Designing a nanobody against a bacterial DUF5615 domain-containing protein

The site on this bacterial DUF5615 domain-containing protein posed a problem of mixed chemistry. Across its helices and neighbouring strand, leucine, methionine and alanine lay among acidic and basic residues, so a binder had to cover nonpolar surface while accommodating the charges around it.

Target sequence: MRLLVDMNLSPDWIPVLEAWGWEAIHWIDVGAPNAPDTELLAHARDKDRIVLTQDLDFAQLLFAARETGPSVVILRIADEFDSAVRLHVCEMIRLAAEDLTNGALLTISASRARLRKLPI

Starting nanobody (VHH) sequence: QVQLVESGGALVQPGGSLRLSCAASGFTSSTLIASWYRQAPGKEREWVAAIIYDDGRTSYEDSVKGRFTISRDDARNTVYLQMNSLKPEDTAVYYCARYLRSGLLLELYWGQGTQVTVSS

Predicted structure:
């Protein structure tokens, strides 16, 4: 899996995701820090990356676009720096890996995750 | 209501053995993965072992390979962790976890933990 981490998540996520065997880059190394979400999605689509974000607006953007990609993982968690939360997030991503590869929106909360297949 | 209850934690001398049990009740969804985690005082929670329900594959963290064995008894809805050749560094609270999937919903359930102490 190849992930693109949004500006609303710490670059500390990169080594966390890489420890699980995934390629990851952070938007701070890609484009403007204040770029609109549509630019981030376009880049993720062009480079075949799964977006990792805390911004619920990505769900609405995916709905409006009616496209089969990119896949997006939205985190609805309390503390992105908590190691237990990081383990939970990565486990849910691993369990949803086939769906995310095929085009999906994954929303992860404290004890559950919900998939929606794209287009939505 | 879904519950996971760990048991079998005890004080044991180095080189000893313990078997932990994790009994599940109230499950209406299919388990994808059952796992054991542990957390030593002052340390982050770490993954120990997992069993994949689809094909029965098991996996282990490097420091426990060859000493620990995860297994399941589907008739009793119970997952076990057999711990042999215990070392002081195995001292921790051991947690079981189950990841379930029902269609497009993934859920994580935790037990409350059982204390394992290895000291002379």
């Amino acid at each position: 899996m190849r992930l693109l981490v949004d500006m609303n998540l710490s670059p500390d996520w990169i080594p966390v995701l890489e420890a699980w065997g995934w390629e990851a880059i952070h938007w701070i190394d890609v484009g403007a820090p204040n770029a609109p979400d549509t630019e981030l999605l376009a880049h993720a689509r062009d480079k075949d990356r799964i977006v990792l974000t805390q911004d619920l607006d990505f769900a609405q953007l995916l709905f409006a676009a009616r496209e089969t990609g990119p896949s997006v993982v939205i985190l609805r968690i309390a503390d992105e720096f908590d190691s237990a939360v990081r383990l939970h997030v990565c486990e849910m991503i691993r369990l949803a890996a086939e769906d995310l590869t095929n085009g999906a929106l994954l929303t992860i909360s404290a004890s559950r995750a919900r998939l929606r297949k794209l287009p939505i | 209501q879904v519950q996971l209850v760990e048991s079998g934690g005890a004080l044991v001398q180095p080189g000893g053995s313990l078997r932990l049990s994790c009994a599940a009740s109230g499950f209406t969804s299919s388990t994808l993965i059952a796992s054991w985690y542990r957390q030593a005082p002052g340390k982050e929670r770490e993954w120990v072992a997992a069993i994949i329900y689809d094909d029965g594959r098991t996996s282990y963290e490097d420091s426990v390979k060859g000493r620990f064995t995860i297994s399941r008894d589907d008739a009793r809805n119970t997952v076990y962790l057999q711990m042999n050749s215990l070392k002081p560094e195995d001292t921790a609270v051991y947690y079981c976890a189950r990841y379930l999937r029902s269609g497009l919903l993934l859920e994580l359930y935790w037990g409350q933990g059982t204390q394992v102490t290895v000291s002379s």

All complex structures and effects on binding described here were computed, not measured. Residues are numbered sequentially along each chain, not by an antibody scheme. Each step made one edit to the parent sequence, the best design up to that point, and was compared with it.

The first step was R101->K in the nanobody's CDR3 loop, where arginine formed a salt bridge with target D99. The result was a large predicted loss, and the complex could not be modelled reliably. Since lysine kept the positive charge, arginine's reach or its broad guanidinium group probably mattered.

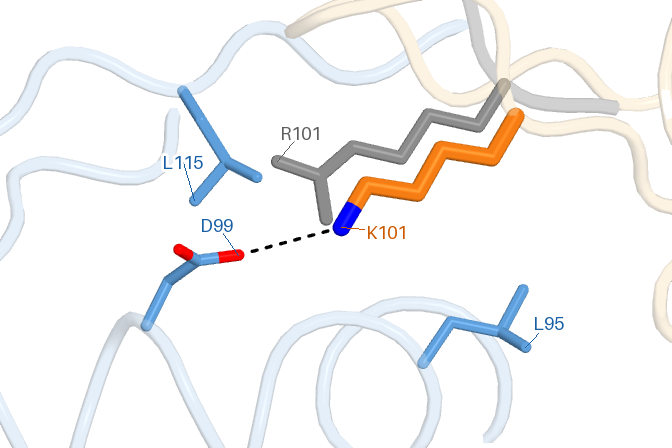
R101->K beside target L95, D99 and L115, with the old side chain gray, the new one orange and target residues blue. Only one of the repeated predictions is pictured each time, with dashes for its possible hydrogen bonds; the text follows the consensus of the predictions, so the two can differ.

Step 2, L106->W, changed a CDR3 leucine that touched target M92, L95, A113 and L115 and shared a backbone hydrogen bond with A113. The variant underperformed greatly in silico, yielding no dependable binding geometry. The indole ring may have been too bulky for this nonpolar patch between helix and strand.

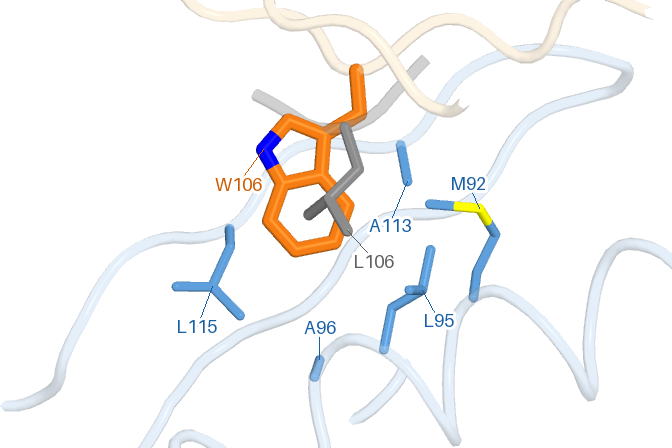
L106->W among target M92, L95, A96, A113 and L115.

Step 3, Y99->I, replaced a CDR3 tyrosine lying against target E91, M92 and L95. This was predicted to weaken binding severely, and the nanobody's placement became uncertain. A short, branched side chain probably could not cover the helix as the ring had.

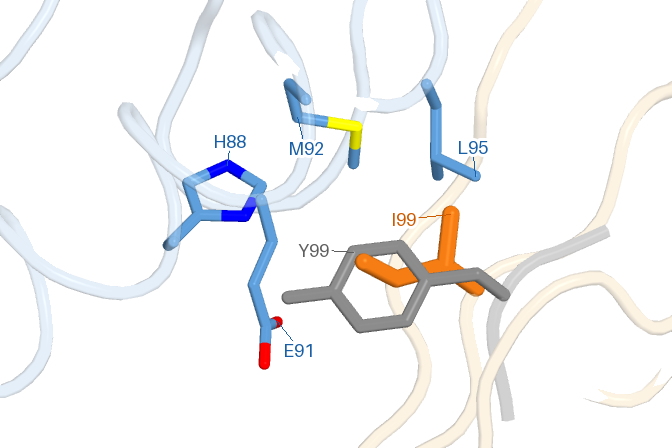
Y99->I near target H88, E91, M92 and L95.

Step 4 made the edit I33->L in CDR1, where isoleucine touched target L95. The variant far outperformed the start in silico and became the parent sequence. L33 now rested against target E91, while framework W47 gained contact with target L87 and binder Y99 with target H88. Moving the side-chain branch away from the backbone may have let the nanobody settle more closely along the helix.

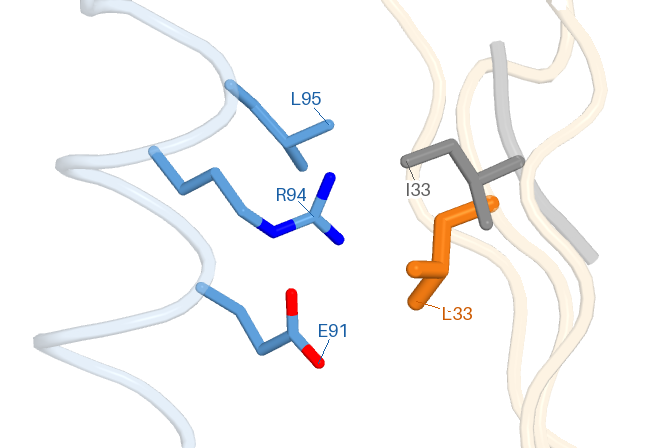
I33->L beside target E91, R94 and L95.

Step 5 repeated R101->K in this new background, with the arginine still paired to target D99. It was again expected to hurt badly, and no trustworthy complex emerged. The CDR1 edit had apparently not relaxed the preference for arginine.

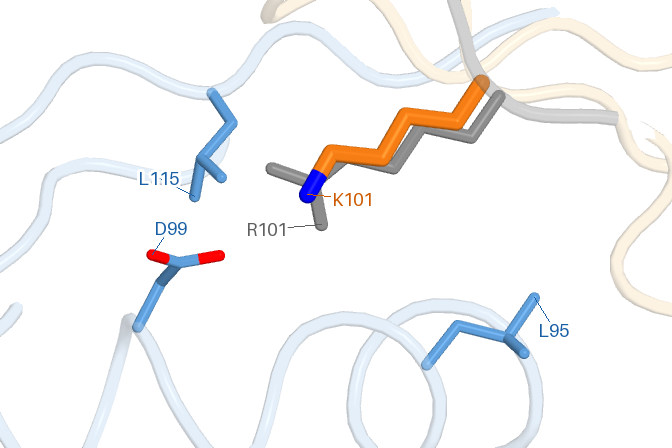
R101->K near target L95, D99 and L115.

In step 6, Y99->W, the tyrosine being replaced touched target H88, E91, M92 and L95 and now also hydrogen-bonded to H88. A large predicted loss followed, with the binding mode unresolved. Aromatic character alone seemed insufficient, perhaps because tryptophan is wider and places its polar group differently.

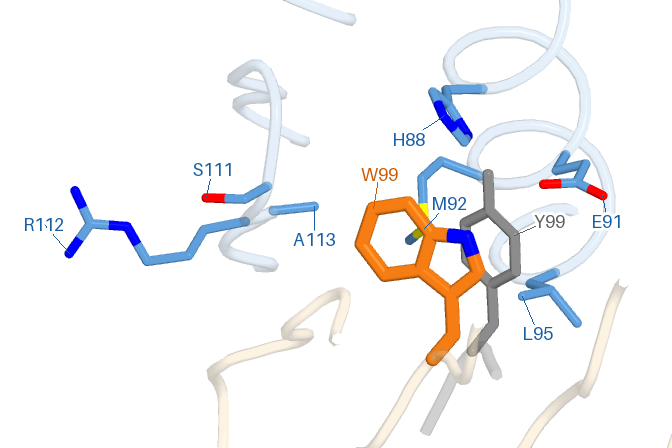
Y99->W with target H88, E91, M92, L95 and the strand from S111 to A113.

Step 7, L104->F, altered a CDR3 leucine that contacted target L115 and K117 and made a backbone hydrogen bond with L115. The edit was predicted to diminish binding sharply. Phenylalanine kept both interactions with L115 but lost K117, suggesting that a flat, rigid ring fitted this end of the strand less well.

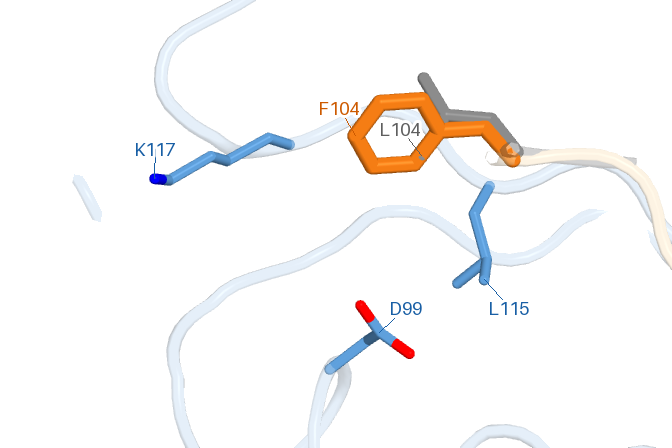
L104->F beside target D99, L115 and K117.

Step 8, Y99->F, removed only the hydroxyl from the tyrosine that hydrogen-bonded to target H88 and lay across H88, E91, M92 and L95. The variant underperformed by a wide margin in silico and could not be placed with confidence. Together with the isoleucine and tryptophan results, this implied that the position needed both tyrosine's ring shape and its hydroxyl.

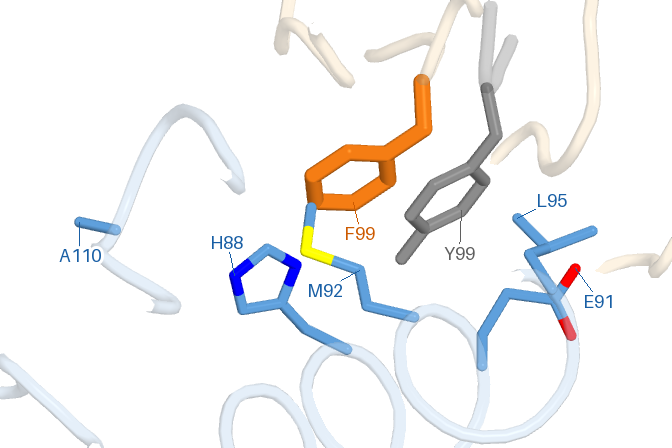
Y99->F among target H88, E91, M92, L95 and A110.

Step 9 was L106->I, at a leucine then touching target M92, L95 and L115, with its backbone bonded to A113. The edit was predicted to boost binding greatly and joined L33 in the parent sequence. Isoleucine retained M92, L95 and the backbone bond but gave up L115, so the contacts did not explain the gain. One possibility was that isoleucine, which branches at the beta carbon and favors extended backbones, steadied the pairing with the target strand while remaining fully nonpolar.

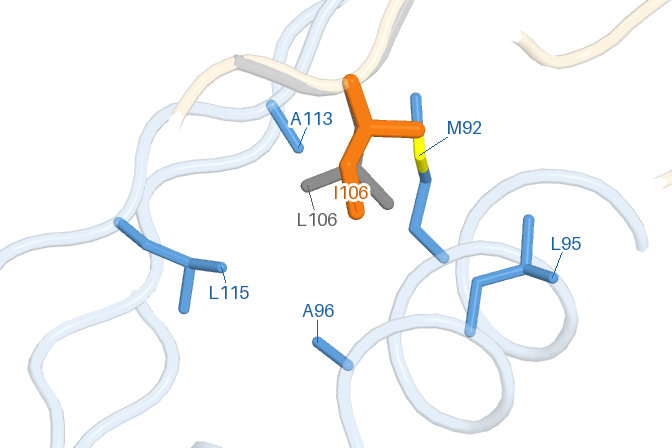
L106->I among target M92, L95, A96, A113 and L115.

Step 10, R101->W, put an aromatic residue in place of the arginine that bridged to target D99. The predicted loss was large, and modelling gave no reliable arrangement of the two proteins. Neutral tryptophan could not form the salt bridge, which was the likely cause.

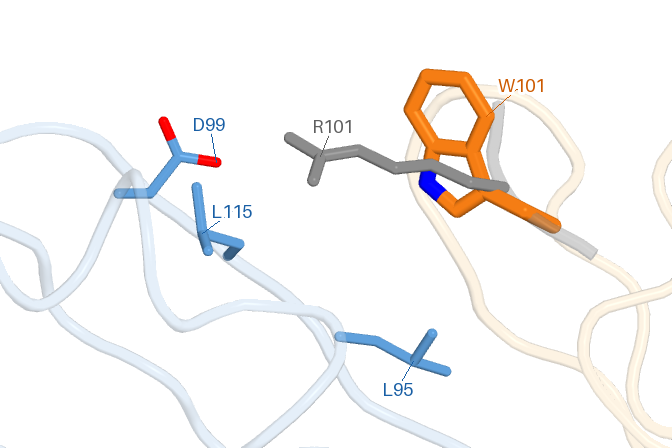
R101->W beside target L95, D99 and L115.

Step 11, E107->P, replaced a CDR3 glutamate that formed a salt bridge with target R112. This was expected to hurt considerably, and it left the complex poorly defined. Proline removes the charge, lacks a backbone NH and restricts the chain, so it may have disturbed the neighbouring strand pairing as well as the ion pair.

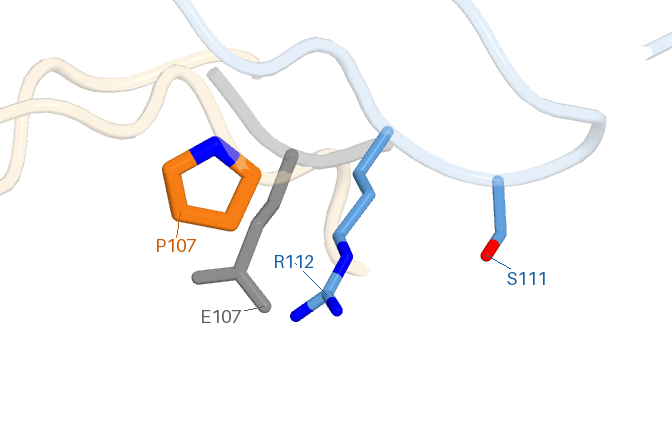
E107->P next to target S111 and R112.

Step 12 made the edit I52->N in CDR2, where isoleucine leaned against target R94. It gave a predicted gain, smaller than the earlier ones, and was carried forward with L33 and I106. Asparagine formed a hydrogen bond to R94. Its amide oxygen can accept a bond from guanidinium, which probably suited this charged neighbour better than hydrocarbon did.

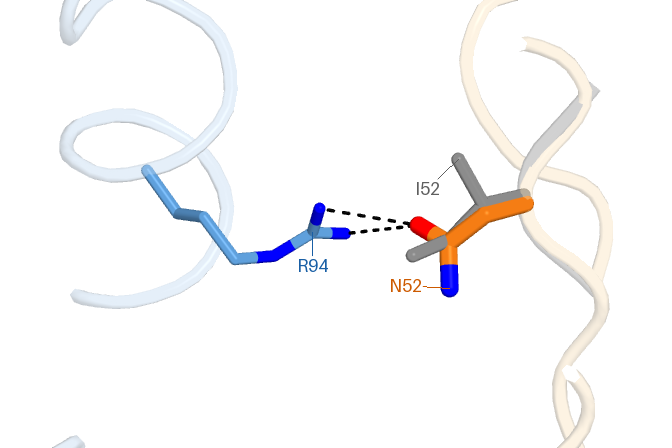
I52->N beside target R94.

Step 13, I106->D, introduced a carboxylate where isoleucine touched target M92 and L95 and bonded through its backbone to A113. The edit was predicted to weaken binding greatly, and no credible bound structure resulted. Stripping water from a charged group to set it against methionine and leucine was probably too costly.

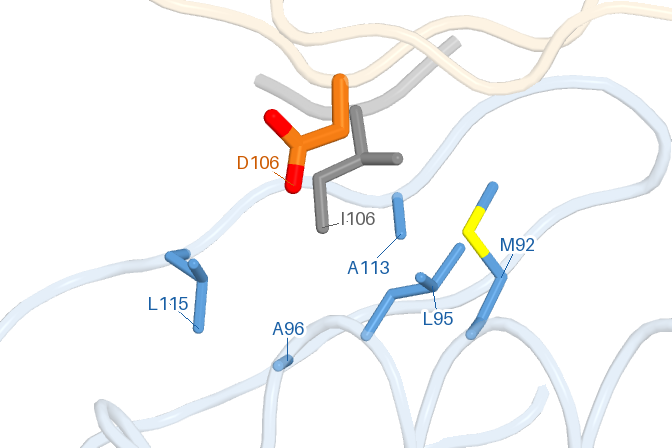
I106->D laid onto the parent sequence's pose, with target M92, L95, A96, A113 and L115.

Step 14, I106->T, exchanged the same isoleucine, seated against target M92 and L95, for a smaller, polar, beta-branched residue. The variant underperformed heavily in silico. Threonine kept M92 and the backbone bond to target A113 but lost L95. Binder R101 traded its salt bridge with target D99 for a hydrogen bond to the L95 backbone, and binder L104 lost target K117, although framework E44 gained a hydrogen bond to target S83. Beta branching apparently helped only with enough nonpolar bulk.

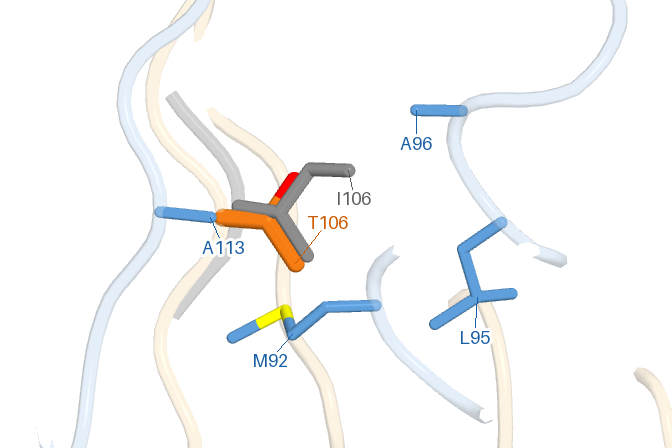
I106->T near target M92, L95, A96 and A113.

Step 15, L105->R, changed a CDR3 leucine that lay along target R112. It was predicted to diminish binding markedly. The new arginine sat close to target R112 and R114, and binder L104 lost contact with target K117. Repulsion among the positive charges was the likely reason.

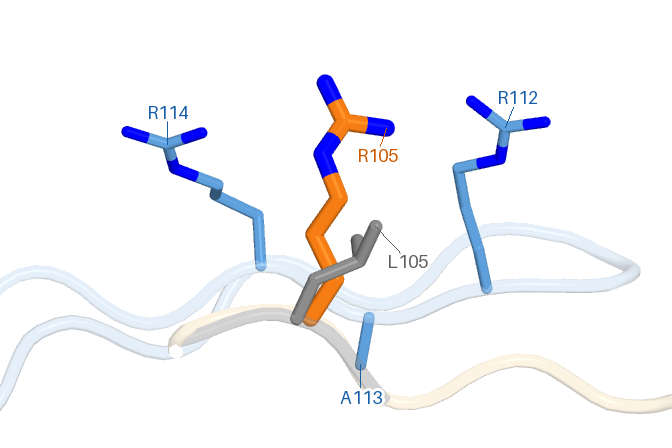
L105->R facing target R112, A113 and R114.

Step 16, L108->Y, enlarged a CDR3 residue that touched target H88 and S111 and shared a backbone hydrogen bond with S111. The outcome was a large predicted loss. Tyrosine kept all these interactions, so local contacts offered no explanation. Elsewhere, binder E44 moved away from the like charge of target D82 and hydrogen-bonded to target S83, while binder R57 approached target R94. The larger ring may have shifted the nanobody unfavorably, bringing those arginines together.

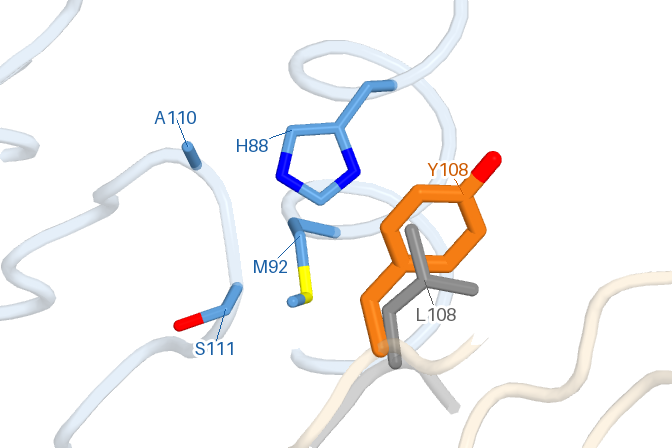
L108->Y among target H88, M92, A110 and S111.

Step 17, L108->T, shortened the same side chain beside target H88 and S111. This was expected to hurt substantially. Threonine preserved only the backbone bond to S111. Binder L33 lost target E91 and binder Y99 no longer rested against target H88, though E44 again gained its bond to target S83. Leucine's size and shape seemed to support packing well beyond its own position.

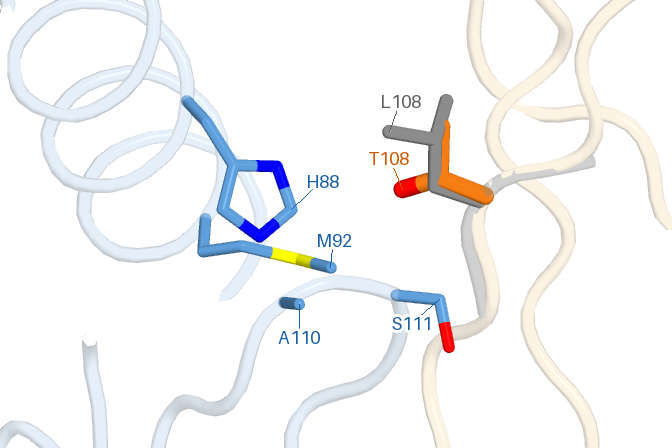
L108->T among target H88, M92, A110 and S111.

The best design overall was that of step 12, combining I33->L, I52->N and L106->I. It far outperformed the start in silico, and its interface was predicted with confidence.

Final sequence: QVQLVESGGALVQPGGSLRLSCAASGFTSSTLLASWYRQAPGKEREWVAAINYDDGRTSYEDSVKGRFTISRDDARNTVYLQMNSLKPEDTAVYYCARYLRSGLLIELYWGQGTQVTVSS

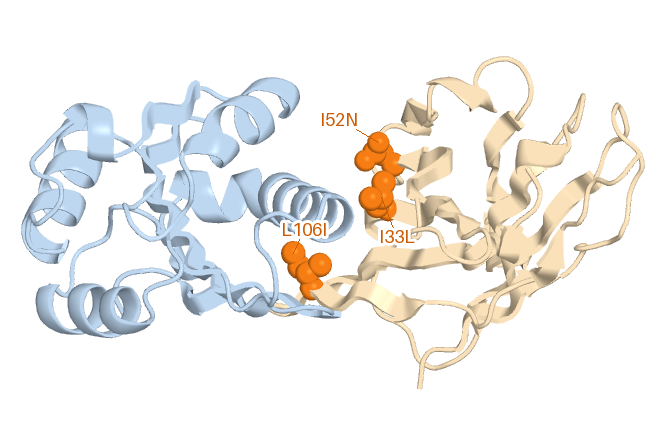
The final complex, with the target pale blue, the nanobody pale orange and the side chains that differ from the start as orange spheres.

For this target, the predictions favored a CDR3 that paired with the target strand, the backbones of binder residues 104, 106 and 108 bonding to target L115, A113 and S111. Its preferred side chains were medium-sized and aliphatic: isoleucine at 106 against target M92 and L95, and leucine at 104, 105 and 108. Tyrosine at binder position 99 covered the helix and bonded to target H88, and arginine at 101 paired with target D99. Outside CDR3, the models preferred leucine at 33 against target E91 and a hydrogen-bonding asparagine at 52 beside target R94, with binder L32 touching target L95 and framework Y37 and W47 covering target L87.

The predictions argued against aromatic residues at binder positions 104, 106 and 108, small polar residues at 106 and 108, an acid at 106, positive charge at 105 and proline at 107. Even the close substitutes phenylalanine at 99 and lysine at 101 were expected to weaken binding greatly.